# Antibody recognition of an ASCH domain protein

The target is an ASCH domain-containing protein from Alphaproteobacteria, possibly a single domain of it. Its site combines strands, a loop and part of a helix, and the binder is an antibody Fv.

Target sequence: MKSGKKDIELRLYDDKRKLIQIGDMIEFANFSDSRNTFCAEVVALHRAADFASLCQKIDCRRAGMESPEELIKVLAEFYPAERQKEFGVVGIEVKREE

Starting design: VH: QVQLQESGPELVKPGASVKISCKASGYTLKYYGDSWVKQSNGKSLEWIGIIRSYNGKTNYNQKFKGKATLTVDQASSTAYMQLNSLTSEDSAVYYCVRIELMGKRKIYWGQGTTLTVSS VL: DIVLTQSPSSIYASLGERVTLTCKASQDNGVVLNWFQQKPGKSPKTLIYRTSDLADGVPSRFSGGGSGQDYSLTISSLEFEDIGIYYCLQTNYYPWTFGGGTRLEIK

This is the structural model for those sequences.
């Protein structure tokens, strides 16, 4: 149930992500092998001011993280706090094609 | 590119059912939705629901659940809307509307189907 | 449901005039808005999708903008062929919802 059930993708809510609409089909790359991709339907957009706040809205295990502390630490390396403050953040909830 | 051709005008009696078709031609996208829109008195616009091309999944406006049924025939690239238990309140122009679900989300309108429910 | 409120309900403007129509969403939609035109007895014609993207075949005098709750459609120089009713439409959340329309007339 928990293992292998990542269904929320985490991003800055930048200009590119502001164009995502519920119902969109999005192609995602596998992080371990960028040549492997999958298509998924956007079923919800979970917006927050930063990833710490987002953890109060969603279960971080759905994003592939064991704890809120891990999520915040890992994502700060990709999305510094200044960038989170500038754009906000989004959890993109998806349902894979099948 | 994409052209939507709806079936012609319908004149029906109260209590009947009608099935309106919407045939798409031109470039066909893999991921799209076919929506239906009711326009009453040439002004009021209401979304009825959408059916997705790749899996047939539907979402309905709650107002139209039980009134409308959306289907698709992938082989003929034709979407259908059936309206049941017709009353004079169902008299309107009905549009099929195709939206891309990947890329730019372009929106295409059919020419409309006039439905008149008359005793 | 997201309520779209268009204003003004009617515009009377002169040829060549700059005209701006507005559409206000009842909440921060966080999404793109679509605009379409409908002339009497005709089917709708999409003008703008994704807030600012001009649809194929639409004259460059049309432009769209906005974000969050506040969106606009601008006609830089009004022409006779622009007479009609303009609607905004949001397609991000179900049910899809429409604005009430803005009627554009030329003096």
């Amino acid at each position: 149930m928990k293992s292998g059930k990542k269904d929320i993708e985490l991003r800055l809510y930048d200009d590119k992500r502001k164009l995502i609409q519920i119902g969109d089909m999005i192609e995602f790359a596998n992080f371990s092998d960028s040549r492997n991709t999958f298509c998924a339907e956007v079923v919800a957009l979970h917006r927050a001011a930063d990833f710490a706040s987002l953890c109060q809205k969603i279960d971080c295990r759905r994003a592939g993280m064991e704890s809120p502390e891990e999520l915040i630490k890992v994502l700060a390396e990709f999305y510094p706090a200044e960038r989170q403050k500038e754009f906000g953040v989004v959890g993109i909830e998806v349902k894979r094609e099948e | 590119q994409v052209q939507l051709q709806e079936s012609g005008p319908e004149l029906v009696k109260p209590g009947a059912s009608v099935k309106i078709s919407c045939k798409a031609s031109g470039y066909t996208l893999k991921y799209y939705g076919d929506s239906w829109v009711k326009q009453s008195n040439g002004k009021s616009l209401e979304w009825i629901g959408i059916i997705r091309s790749y899996n047939g999944k539907t979402n309905y406006n709650q107002k139209f659940k039980g009134k409308a049924t959306l289907t698709v025939d992938q082989a003929s690239s034709t979407a259908y809307m059936q309206l049941n238990s017709l009353t004079s309140e169902d008299s309107a122009v009905y549009y099929c509307v195709r939206i891309e679900l990947m890329g730019k989300r372009k929106i295409y309108w059919g020419q409309g189907t006039t439905l008149t429910v008359s005793s | 449901d997201i309520v779209l409120t268009q204003s003004p309900s009617s515009i009377y403007a002169s040829l060549g005039e700059r005209v701006t129509l507005t559409c206000k969403a009842s909440q921060d939609n966080g999404v793109v808005l679509n605009w379409f035109q409908q002339k009497p007895g005709k089917s709708p014609k999409t003008l703008i999708y994704r807030t600012s993207d001009l649809a194929d075949g639409v004259p460059s005098r049309f432009s769209g903008g906005g974000s969050g709750q506040d969106y606009s459609l601008t006609i830089s120089s009004l022409e006779f062929e622009d007479i009609g009713i303009y609607y905004c439409l949001q397609t991000n959340y179900y049910p899809w919802t429409f604005g009430g329309g803005t009627r554009l007339e030329i003096k």

Structures and outcomes alike come from prediction, not from measurement. Antibody residues carry H: or L: for the heavy or light chain, target residues have no prefix, and numbering is sequential along each chain.

At the outset, the heavy chain gathers around Met25 and meets the acidic Asp24, Glu41 and Glu97. The light chain covers Leu19, Gln21 and Ile22 and reaches Arg47. Each design is built from and compared with the best so far, called the parent.

## 1. H:Leu101 to Phe and L:Thr91 to Lys

For these replacements, the model expects binding to hold about level. H:Phe101 keeps the leucine's backbone hydrogen bond with Met25 and adds packing against Gly23 and Asp24, while L:Lys91 still bonds to Gln21. However, H:Arg105 and L:Asn92 stop packing against Gln21, and L:Asn92 loses its bond to the Ile22 backbone. Gains and losses may cancel, and the parent stays.

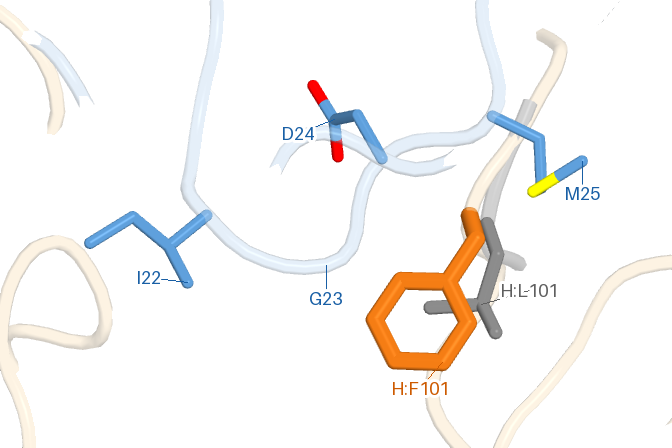
H:Leu101 to Phe beside Gly23, Asp24 and Met25, with the old side chain gray, the new one orange and target residues blue. In every panel, a dashed line is a polar contact in that particular model; the description keeps to bonds found in a majority of the models.

## 2. H:Tyr54 to Phe and L:Gly30 to Gln

Swapping in this pair is predicted to leave a far weaker binder. In the parent, H:Tyr54 rests on Met25 and hydrogen-bonds to Glu41, while L:Gly30 grazes Tyr13, Lys18 and Arg47. Phenylalanine removes the hydroxyl and glutamine adds bulk. Either could be costly, but the variant has no reliable pose to show which, and it is dropped.

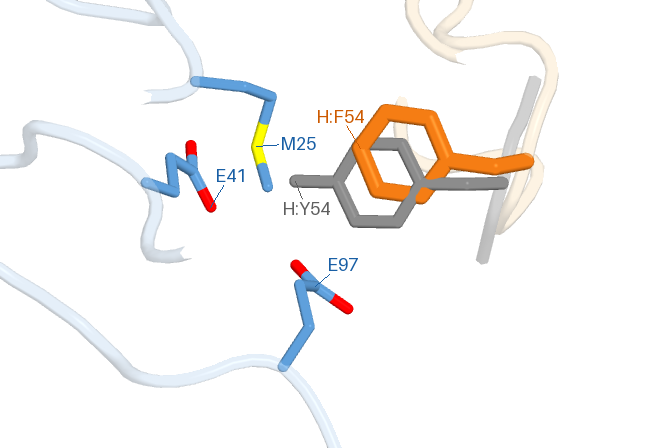
H:Tyr54 to Phe, with Met25, Glu41 and Glu97.

## 3. L:Asp28 to Tyr

Under this replacement, predicted affinity hardly moves. A salt bridge from CDR-L1 to Arg47 gives way to packing against the same arginine. Elsewhere, L:Tyr94 gains contact with Ile22 as L:Asn92 loses its bond to that residue's backbone. The charge pair appears replaceable, but the exchange offers no advantage and is not kept.

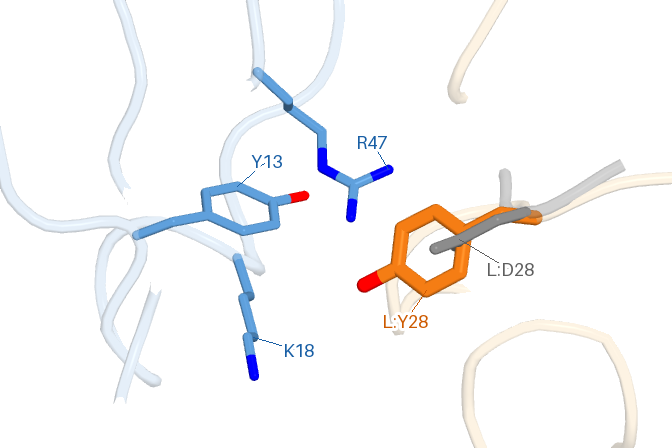
L:Asp28 to Tyr, with Tyr13, Lys18 and Arg47.

## 4. L:Arg50 to Ala and L:Tyr93 to Gly

For this pair, the model expects binding to fall sharply. The parent lays L:Arg50 against Leu19 and L:Tyr93 against Ile22. The variant cannot be placed confidently, but shortening both side chains plausibly uncovers these hydrophobic residues, and glycine may also loosen CDR-L3. The parent stands.

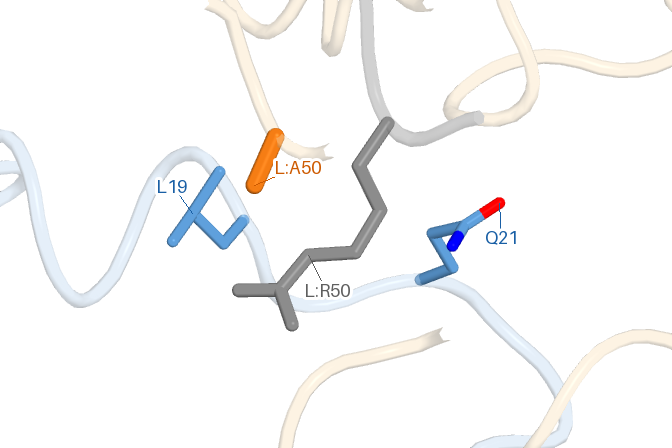
L:Arg50 to Ala, with Leu19 and Gln21.

## 5. H:Tyr31 to Phe and H:Tyr54 to Phe

Swapping in both phenylalanines is predicted to weaken binding. H:Tyr31 lies against Met25, Cys39 and Glu97 and hydrogen-bonds to Glu97, much as H:Tyr54 bonds to Glu41. The rings remain, so the loss suggests that at least one hydroxyl matters, although no dependable pose confirms how. Both tyrosines are retained.

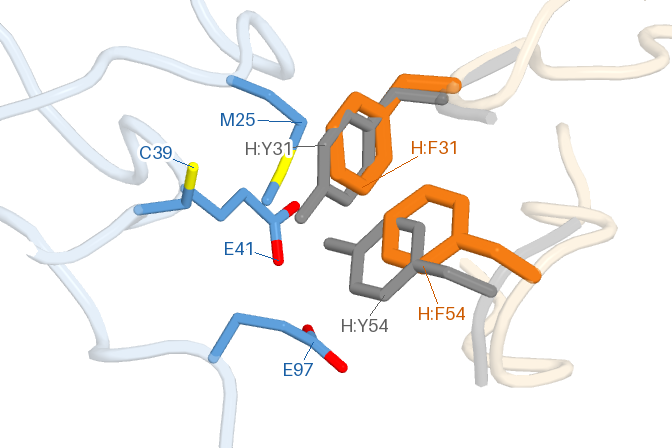
H:Tyr31 to Phe and H:Tyr54 to Phe, with Met25, Cys39, Glu41 and Glu97.

## 6. H:Tyr31 to Phe and H:Lys57 to Tyr

Under these replacements, computed affinity moves steeply downward. They remove the hydroxyl that bonds to Glu97 and the lysine charge that pairs with Glu41. Depriving both carboxylates of a partner is a reasonable explanation, though the variant's geometry is uncertain. Neither replacement is carried forward.

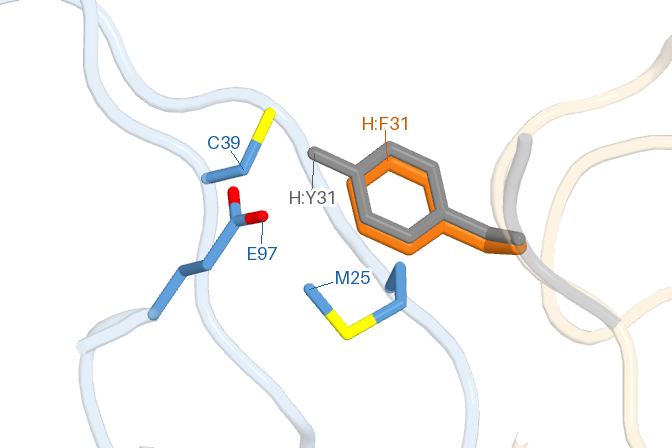
H:Tyr31 to Phe laid onto the parent's pose, with Met25, Cys39 and Glu97.

## 7. H:Tyr54 to Arg

For this replacement, the model expects binding to fall. Arginine might seem a natural partner for Glu41, but the tyrosine already bonds to it while also covering Met25. No convincing pose emerges, so it is only an inference that a flexible cation substitutes poorly for the ring. The tyrosine stays.

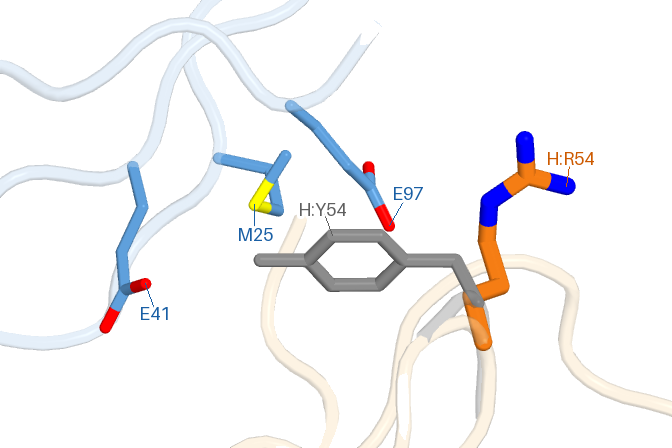
H:Tyr54 to Arg, with Met25, Glu41 and Glu97.

## 8. H:Arg105 to Ser and L:Gly30 to Asn

Swapping in serine and asparagine is predicted to give a stronger binder. H:Arg105 packs against Gln21 and Asp24 and forms a salt bridge with the latter, whereas H:Ser105 simply hydrogen-bonds to Gln21. L:Asn30 rests on Lys18, which glycine only brushed.

In CDR-L3, L:Tyr94 gains packing against Ile22, and the bond from L:Asn92 to Ile22 now runs backbone to backbone. A closer fit around this target loop may outweigh the lost salt bridge, though neither replacement can be credited alone. This design becomes the parent.

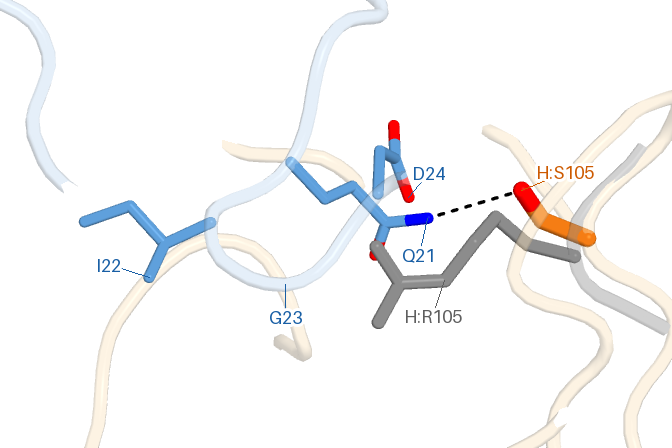
H:Arg105 to Ser, with Gln21, Ile22, Gly23 and Asp24.

## 9. L:Asn92 to Val

Under this replacement, predicted affinity moves sharply upward. L:Val92 preserves the backbone hydrogen bond with Ile22 and adds packing against Gln21, while H:Lys57 gains packing against Glu41.

Because the main chain supplies the bond, the asparagine's amide is probably dispensable. Valine offers a compact nonpolar surface that is cheaper to bury, and its branching may steady the backbone. The gain belongs to this single replacement, which passes into the new parent.

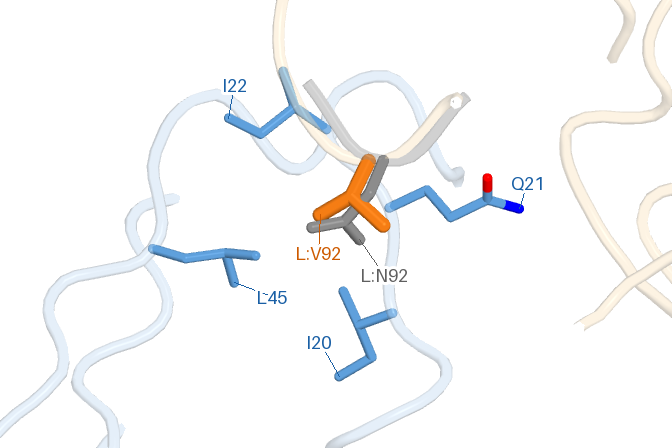
L:Asn92 to Val, with Ile20, Gln21, Ile22 and Leu45.

## 10. H:Tyr31 to Phe and H:Met102 to Lys

For this pair, the model expects binding to decline. H:Phe31 still covers Met25 and Cys39 but loses both packing and hydrogen bonding with Glu97. H:Lys102 trades the methionine's contact with Met25 for a salt bridge to Glu27. Meanwhile, H:Asn55 picks up a bond to Glu97, and H:Lys57 comes close to the like-charged Lys95. The new polar contacts apparently fail to repay these costs, and the parent remains.

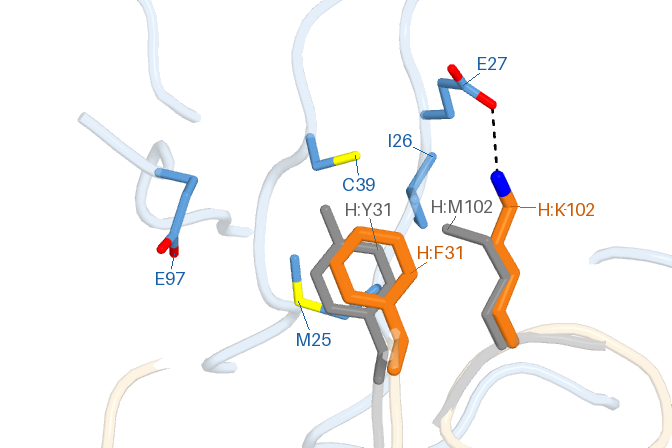
H:Tyr31 to Phe and H:Met102 to Lys, with Met25, Glu27, Cys39 and Glu97.

## 11. H:Tyr31 to Leu and L:Tyr93 to Arg

Swapping in these residues is predicted to leave a much weaker binder. Leucine lacks the ring that covers Met25 and Cys39 and the hydroxyl that reaches Glu97. Arginine puts a charge where an aromatic side chain met Ile22. Both chains may lose their fit, but without a trustworthy pose this remains conjecture. The design is set aside.

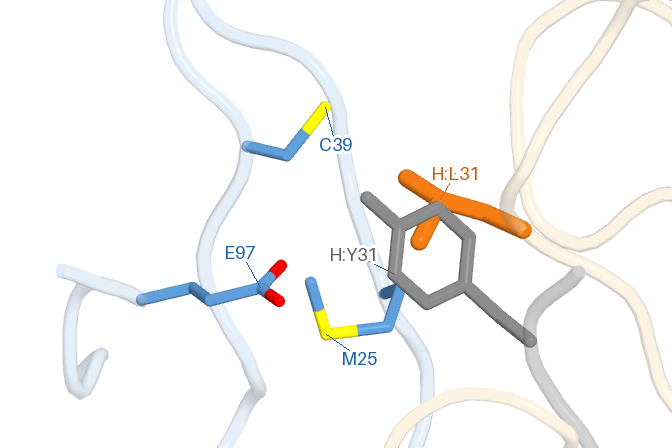
H:Tyr31 to Leu, with Met25, Cys39 and Glu97.

## 12. L:Asp28 to Tyr

Under this replacement, now made in the current parent, modelled affinity is essentially unchanged. L:Asp28 no longer has a steady target contact, and tyrosine only skims Arg47. As in design 3, the position seems to contribute little, and aspartate stays.

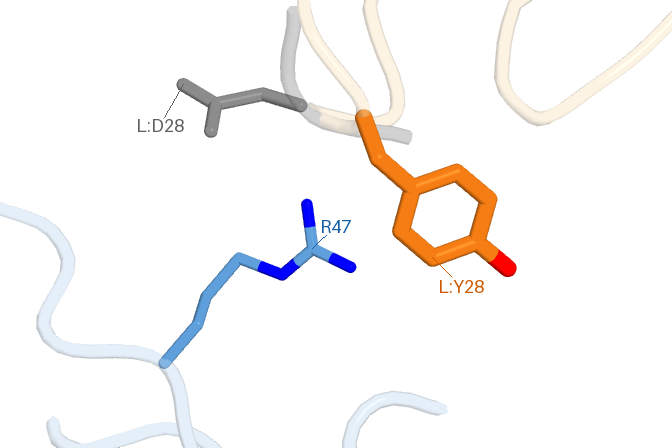
L:Asp28 to Tyr, with Arg47.

## 13. H:Tyr54 to Arg

For this replacement, the model again expects binding to fall. In this parent, H:Tyr54 lies against Met25 without bonding to Glu41. Arginine gives up that packing and makes only glancing contact with Glu97, which suggests that covering Met25 is valuable in itself. The parent is kept.

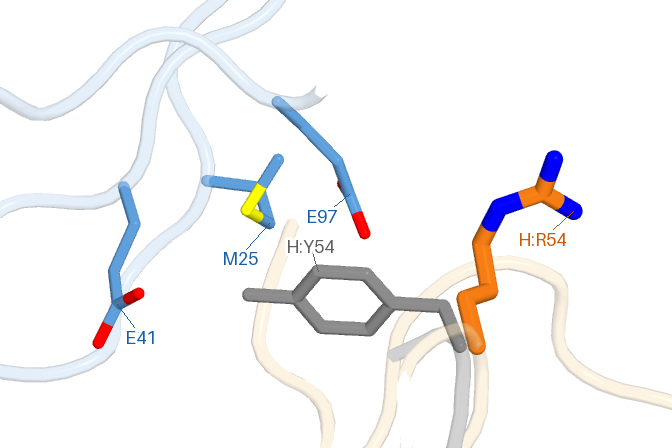
H:Tyr54 to Arg, with Met25, Glu41 and Glu97.

## 14. L:Thr91 to Tyr

Swapping in tyrosine is predicted to weaken binding greatly. The parent's threonine hydrogen-bonds to Gln21, and the variant cannot be positioned reliably. Flexible lysine preserves that bond in design 1, so the difficulty may be a broad, rigid ring rather than length alone. Threonine is retained.

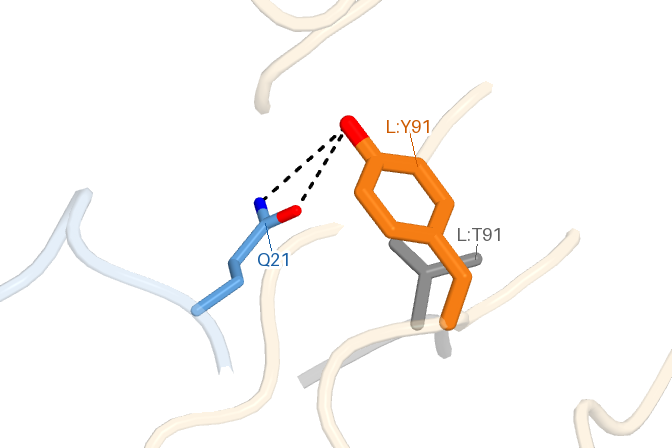
L:Thr91 to Tyr, with Gln21.

## 15. L:Asn29 to Gln and L:Leu33 to Val

Under these replacements, predicted affinity moves upward. L:Asn29 makes a backbone hydrogen bond to Arg47, whereas L:Gln29 scarcely reaches it, and neither residue at L:33 contacts the target steadily. The contacts do not explain the gain. Both replacements are carried forward.

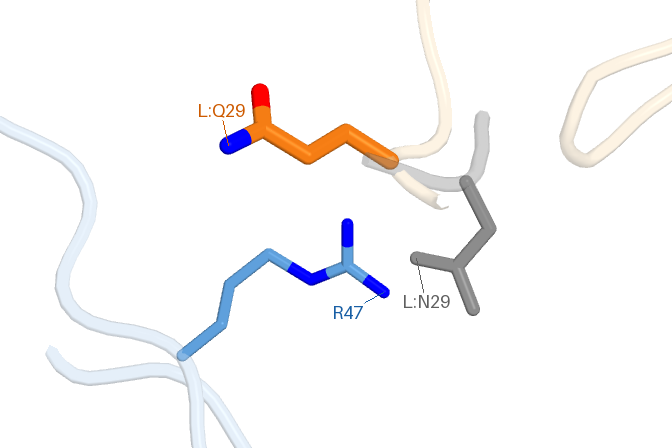
L:Asn29 to Gln, with Arg47.

## The resulting antibody

Design 15 is the best overall and is predicted to bind far better than the starting antibody, with a confidently modelled interface. It carries H:Arg105 to Ser, L:Asn29 to Gln, L:Gly30 to Asn, L:Leu33 to Val and L:Asn92 to Val.

Final design: VH: QVQLQESGPELVKPGASVKISCKASGYTLKYYGDSWVKQSNGKSLEWIGIIRSYNGKTNYNQKFKGKATLTVDQASSTAYMQLNSLTSEDSAVYYCVRIELMGKSKIYWGQGTTLTVSS VL: DIVLTQSPSSIYASLGERVTLTCKASQDQNVVVNWFQQKPGKSPKTLIYRTSDLADGVPSRFSGGGSGQDYSLTISSLEFEDIGIYYCLQTVYYPWTFGGGTRLEIK

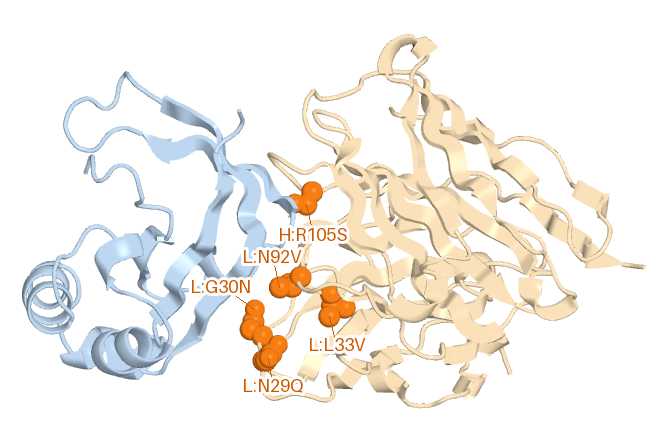
The final complex, with the target pale blue, the binder pale orange and side chains that differ from the start as orange spheres.

## What the target asks of a binder

Around Met25, the predictions favor nonpolar cover bordered by partners for the nearby carboxylates. H:Tyr31, H:Tyr54 and H:Met102 supply the cover, and H:Leu101 bonds to the Met25 backbone. H:Tyr31 also hydrogen-bonds to Glu97, while the cationic H:Arg52 and H:Lys57 pair with Glu41. Of these positions, only H:54 is tested alone.

From Leu19 to Ile22, they favor compact residues near Gln21 and larger ones on either side. H:Ser105 and L:Thr91 provide hydrogen bonds, and L:Val92, the clearest single gain, combines packing with a backbone bond. L:Val32 and L:Arg50 cover Leu19, L:Tyr93 and L:Tyr94 cover Ile22, and L:Asn30 extends the interface to Tyr13 and Lys18.

The predictions disfavor arginine at H:54, tyrosine at L:91, and paired replacements that remove H:Tyr31 or L:Tyr93, while L:28 accepts aspartate or tyrosine about equally. Across this site, close packing and well-placed hydrogen bonds appear to be worth more than an extra salt bridge.